# Side-chain replacements in a minibinder against a Blastopirellula cupin domain

The chemical problem at this site was to cover nonpolar side chains and accommodate charges of both signs with a single small protein. On the target, a cupin domain protein from Blastopirellula, exposed phenylalanine, valine and proline lay among acidic residues, beside a loop bearing arginines. A 68-residue minibinder addressed this surface mainly through its second and third helices. All structures and effects described here were computed by prediction, and binding was never measured.

Target sequence: MDIFNLDEVPAFTTKDSSEIRELLSHRNSAIRQQSLAEARIPIGRQTIAHYHKKTEEIYYITQGTAEMKIDGEVQSVTVGDAIAIPPGATHQITNTGAVELRLLCCCAPPYEDHDTVLLED

Starting binder sequence: SERERRLERVLRALKEKDDYAAELFAALYDLYRKNQGSRTTRRYMNAMLDYYFGDEPELIEEFKEIIQ

Computed backbone of the complex, before any changes:
């Protein structure tokens, strides 16, 4: 049984500048069609605007409040909100709250770094 | 050391497959060393080696020695 705890997987910064913990993916389990990670964004910080070539993504906010931008549309989001991000949609999330922003990232197909395209570089 | 040389070979082989995987494995290995061989971290590293090198049995056998 493939079980990984958030406190036992490494954190590292991905190309969109968020701190990521990859919990379940094709790299550590029998799962092949989706992946799950947690992203953490410090107070007053944001991801680099980006899109994914193939993957669709769901963000689920587990802590904090943020401003979500998708293809120019801007909405405030908070704990318990789920956000759909289609492939090719440019998106950026900004921590607008008073605590570290935490969210789950579900990707289908699974997250690949080369599938992510940054807009600011 | 032999362990350091072996780690370098593992990371180089991973980098040829996927740069992201090499960075992730390096972070896992560092965490594994700091946590005195966490079973969960060891499982993660073993699964990665199976995923990337599962069709290369001599290579995977050599690489798994690093996480004993």

Each mutant was built on and compared with the reference, meaning the best design up to that point.

## The target's N-terminal stretch

The A27L/Y44H mutant left predicted binding essentially unchanged and was not kept. Binder L27 retained the alanine's contact with target P10 and also reached F12. H44 still lay against target F4 and N28, but lacked the tyrosine's contact with V9 and its hydrogen bonds to the side chain and backbone of E22. Either both replacements were tolerated or one offset the other.

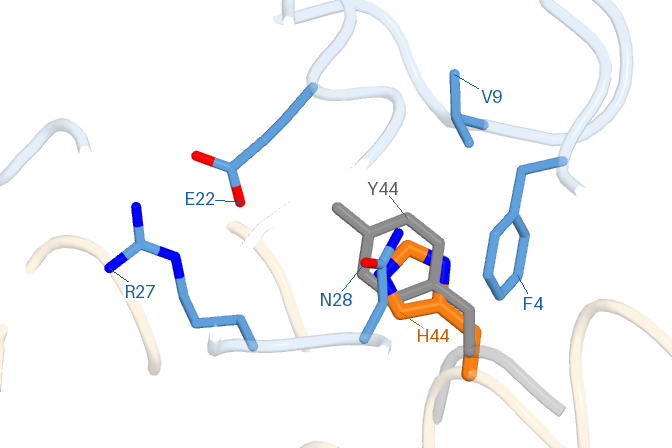
Y44H near target F4, V9, E22 and N28, with the old side chain in gray, the new one in orange and target residues in blue. Dashes in these pictures mark polar contacts in a single prediction; a bond that most other predictions lack is treated as absent in the text.

A47K was predicted to strengthen binding and became the reference. The alanine, on helix 3, had touched only target N28. Lysine preserved that contact and formed a salt bridge with target D2, while binder R43 settled against target F4. A long, cationic side chain probably suited this position because it could reach an acid that alanine could not.

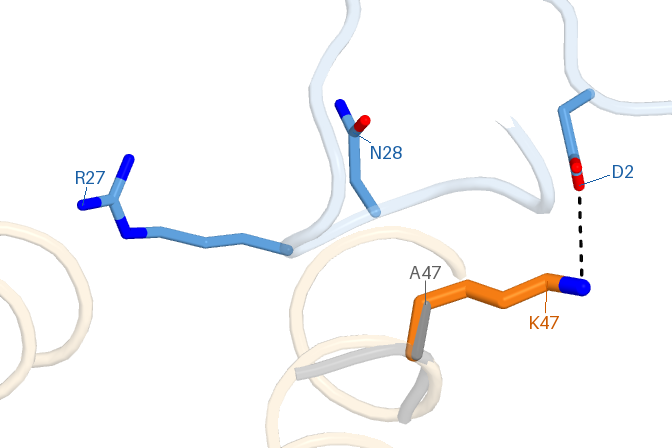
A47K with target D2, R27 and N28.

## The R27 loop and the neighbouring surface

With M48Q/Y52E, the modelled interaction got weaker, and the pair was discarded. Binder Q48 maintained the backbone hydrogen bond to target R27 but lost the methionine's side-chain packing. E52 exchanged the tyrosine's packing and hydrogen bond for a salt bridge to the same arginine. Charge pairing apparently did not make up for the lost coverage, although the two replacements could not be judged separately.

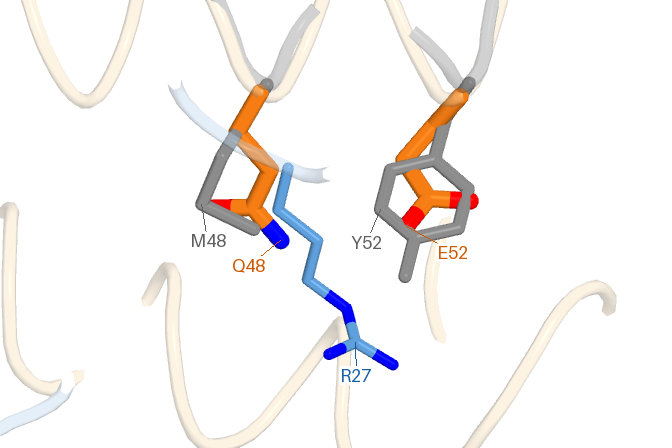
M48Q/Y52E with target R27.

Predicted binding was also reduced for L31I/S38R. On helix 2, leucine had spanned target E8, V9 and P10, whereas isoleucine met only P10. In the following binder loop, R38 turned the serine's marginal contact with target E8 into packing and a salt bridge. A poor fit of the β-branched isoleucine or the added bulk of arginine could have been responsible, and neither was retained.

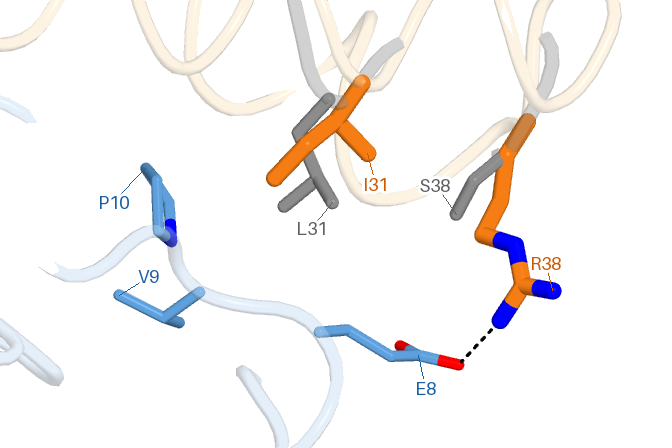
L31I/S38R with target E8, V9 and P10.

Y20I was expected to be a weaker binder and was set aside. Isoleucine touched the same target residues as the tyrosine, F12, R27, Y111 and D113, but could not hydrogen-bond to E22. Binder L31 also lost target V9 and P10, and binder Y44 lost its bond to the E22 backbone. These more distant losses suggested that the ring and hydroxyl of Y20 helped seat the whole binder.

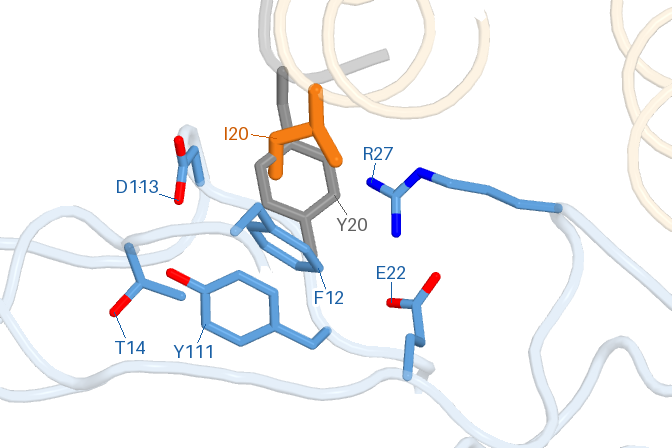
Y20I among target F12, E22, R27, Y111 and D113.

T41V/Y52N was predicted to weaken binding severely and was rejected. In the reference, binder T41 had hydrogen-bonded to the backbone of target E8, and Y52 had both covered and hydrogen-bonded to target R27. Valine lacks the hydroxyl and asparagine the ring, so either could have mattered. The mutant could not be placed reliably on the target, leaving its contacts unknown.

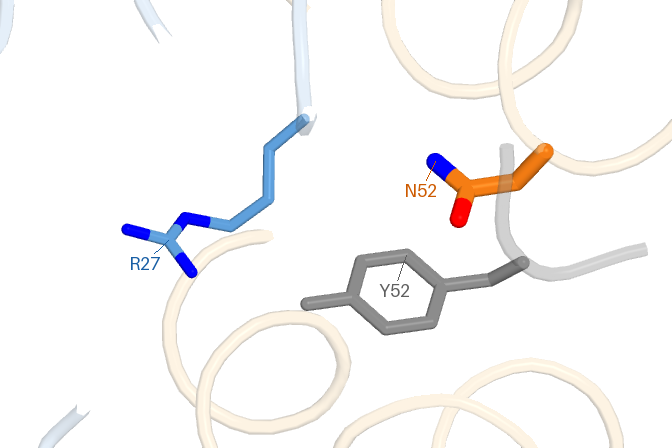
Y52N with target R27.

The Y51T replacement weakened the modelled interaction and went no further. The tyrosine had rested across target H26, R27 and R32. Threonine packed only against R27, though it made hydrogen bonds to the backbone of H26 and R27, and binder R43 gained one to the backbone of target I3. A broad ring seemed to serve this loop better than a short polar side chain.

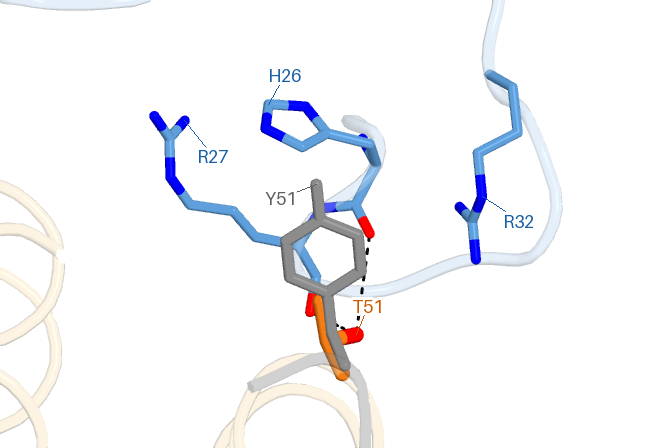
Y51T with target H26, R27 and R32.

## In and around helices 2 and 3

L49I made no appreciable difference to predicted binding, so the reference stood. Neither leucine nor isoleucine at this helix 3 position touched the target consistently. Contact with target F12 passed from binder L24 to E23, with no evident net effect.

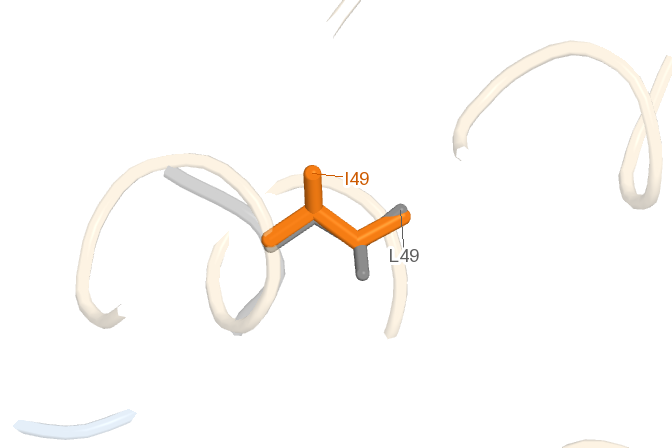
L49I, with no target residue close enough to be drawn.

The modelled interaction was likewise unaffected by R33A, which was not adopted. This helix 2 position had no stable contact with the target before or after, which probably explained why its charge and length were dispensable.

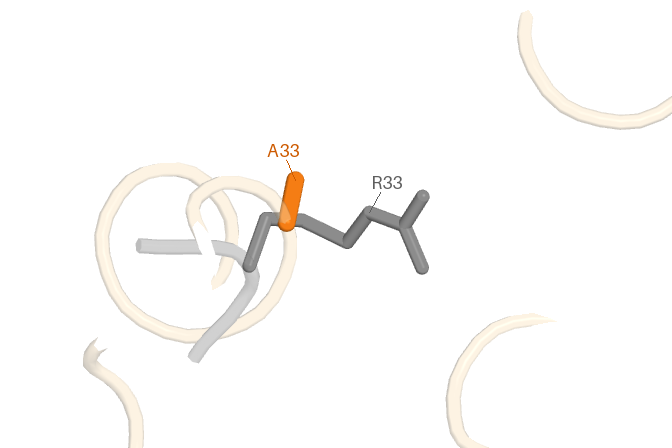
R33A, with no target residue near enough to appear.

A27G was expected to bind about as well as the reference and did not replace it. Without the alanine methyl group, binder position 27 only grazed target P10. Binder L24 reached that proline and E23 met target F12, so neighbouring side chains may have compensated.

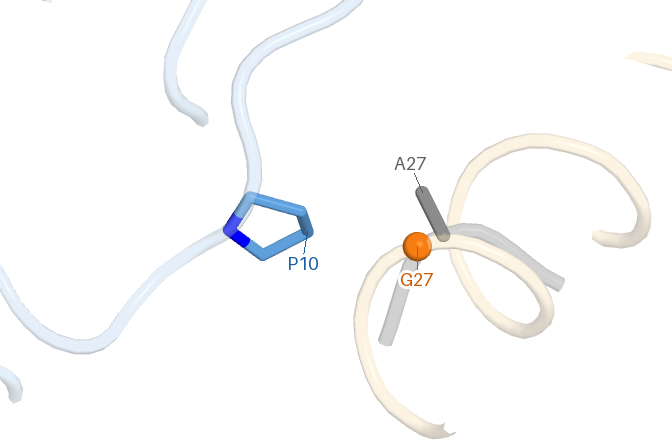
A27G with target P10.

## The contact face from the R27 loop to the N terminus

For Y52Q, predicted binding was sharply reduced, and the tyrosine stayed. Glutamine merely brushed target H26 and R27, providing neither the packing nor the hydrogen bond that tyrosine had made with R27. Binder M48 also lost its packing on that arginine. Farther away, binder E23 replaced L24 on target F12, and R43 bonded to the backbone of target I3. Losing Y52 was thus costly in the model even without a second replacement.

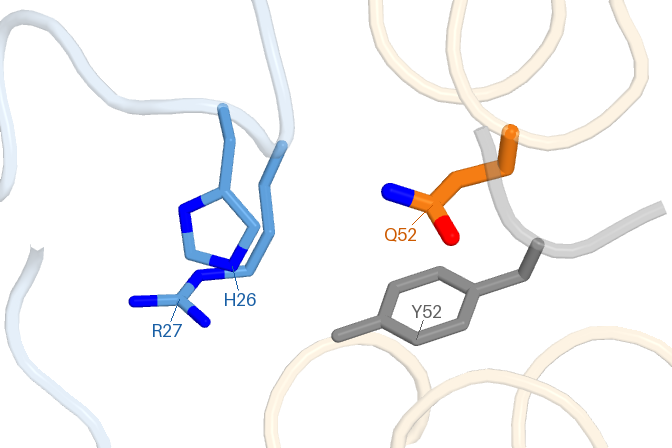
Y52Q with target H26 and R27.

Y52F left the modelled interaction about as strong as before and was not carried forward. Phenylalanine packed against target R27 without the hydrogen bond, and binder R43 again bonded to the backbone of target I3. Read alongside the glutamine mutant and the pairs containing glutamate or asparagine, this implicated the ring rather than the hydroxyl. An aromatic face can cover an arginine side chain and interact favorably with its positive charge.

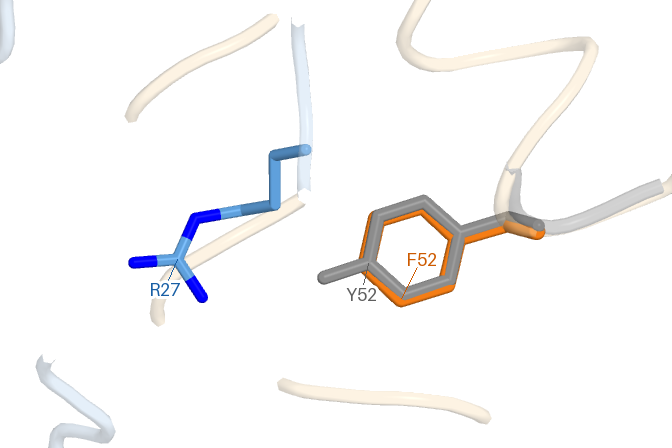
Y52F with target R27.

Predicted binding was unchanged for A27S/L31M, and the reference was retained. Binder S27 touched target P10 as alanine had, and M31 reproduced the leucine's contacts with target E8, V9 and P10. The flexible methionine evidently could occupy much the same space as leucine.

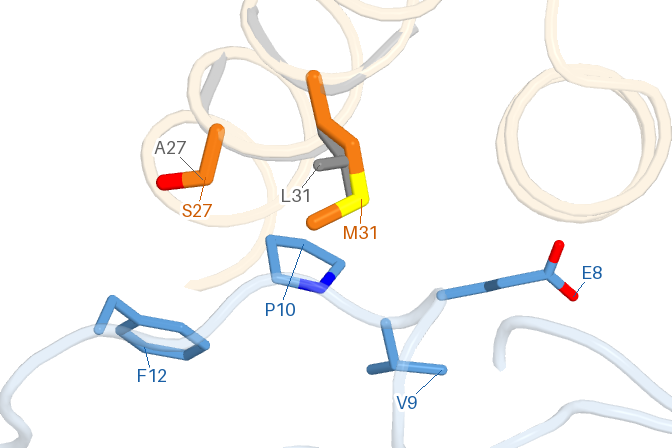
A27S/L31M with target E8, V9, P10 and F12.

Y44L was predicted to weaken binding and was dropped. Leucine kept the contacts with target F4, V9 and N28 but made neither hydrogen bond to E22. In addition, binder T40 lost contact with target F4, and M48 lost its packing on target R27. Histidine had also lacked the E22 bonds, without a net penalty when paired with A27L, so the flat ring may have mattered more than those bonds.

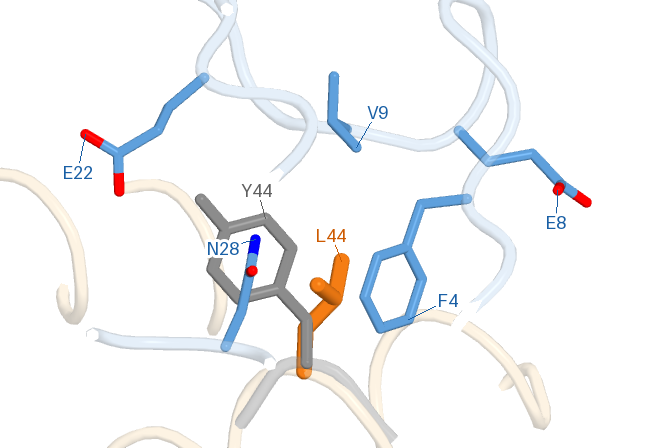
Y44L with target F4, V9, E22 and N28.

The modelled interaction held level with R43K/Y51F, which was not taken forward. Binder K43 lay against target F4, as the arginine had, and added a hydrogen bond to the backbone of M1. F51 preserved the tyrosine's packing across target H26, R27 and R32. Together with Y51T, this suggested that position 51 also depended on its ring more than its hydroxyl.

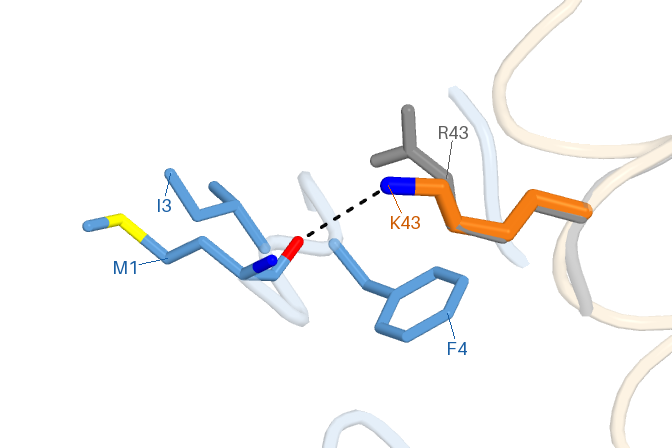
R43K with target M1, I3 and F4.

## Helix 2 along target P10 to T13

Predicted binding was improved by E23R/L24A, which became the reference. The glutamate had made no lasting target contact, whereas binder R23 lay against target F12 and hydrogen-bonded to the backbone of T13. A24 still touched F12, and its smaller size may have made room for the arginine, but neither replacement was tested alone.

The predicted gain came despite several losses: binder L31 left target V9, Y44 lost its bond to the side chain of target E22, and M48 stopped packing on target R27. Binder D18 and D19 also came close to the like-charged target D113.

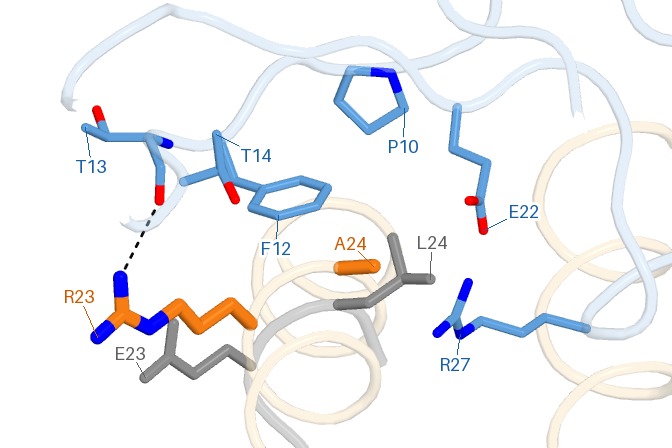
E23R/L24A with target P10, F12, T13 and T14.

L31A was expected to be a stronger binder and took over as the reference. By this stage the leucine touched only target P10, and alanine maintained that contact. The only contact gained was between binder Y51 and target R27. Removing bulk may have let the helices settle better, which would be compatible with the lack of benefit in the earlier isoleucine and methionine pairs, but the local contacts did not explain the result.

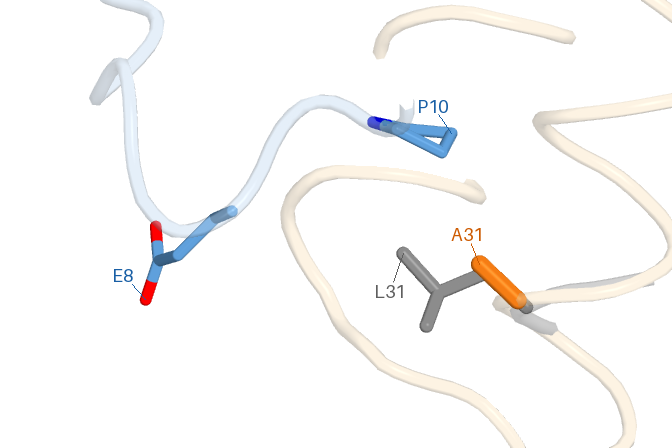
L31A with target E8 and P10.

A24S had no clear effect on predicted binding, and alanine was kept. Both side chains touched target F12, suggesting that this binder position could accept a small residue with or without a hydroxyl.

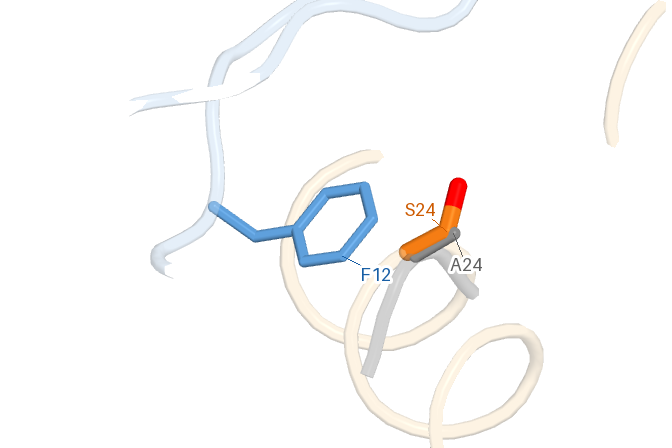
A24S with target F12.

## The complete interface

The best design was E23R/L24A/L31A/A47K. It was predicted to bind far more strongly than the starting design, and its interface was modelled with confidence.

Final binder sequence: SERERRLERVLRALKEKDDYAARAFAALYDAYRKNQGSRTTRRYMNKMLDYYFGDEPELIEEFKEIIQ

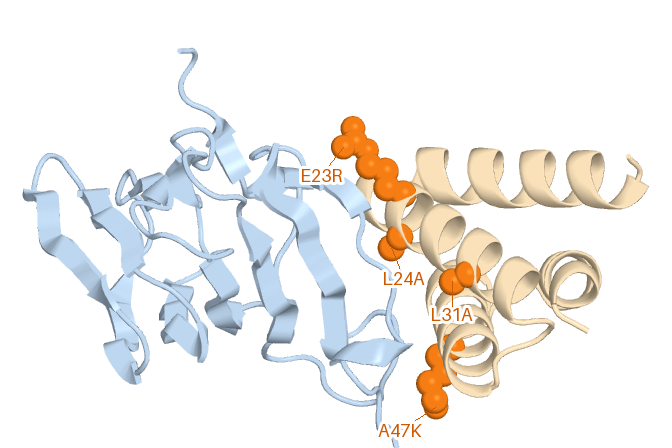
The final complex, with the target in pale blue, the binder in pale orange and the side chains that differ from the start as orange spheres.

The predictions favored an interface carried by aromatic side chains. Binder positions 51 and 52 needed rings against the target loop containing H26, R27 and R32, and phenylalanine appeared able to substitute for tyrosine. Tyrosine was the preferred residue at binder position 20, between target F12, E22 and R27, and outperformed leucine at position 44, against target F4, V9 and N28.

Around these rings, the models favored lysine at binder position 47 to pair with target D2, and arginine at 23 together with a small residue at 24 beside target F12. Alanine was favored over leucine at binder position 31, against target P10, whereas positions 27, 33 and 49 were permissive. The predictions argued against exchanging the interface rings for aliphatic or non-aromatic polar side chains, above all at position 52, even where the exchange offered a new hydrogen bond or salt bridge.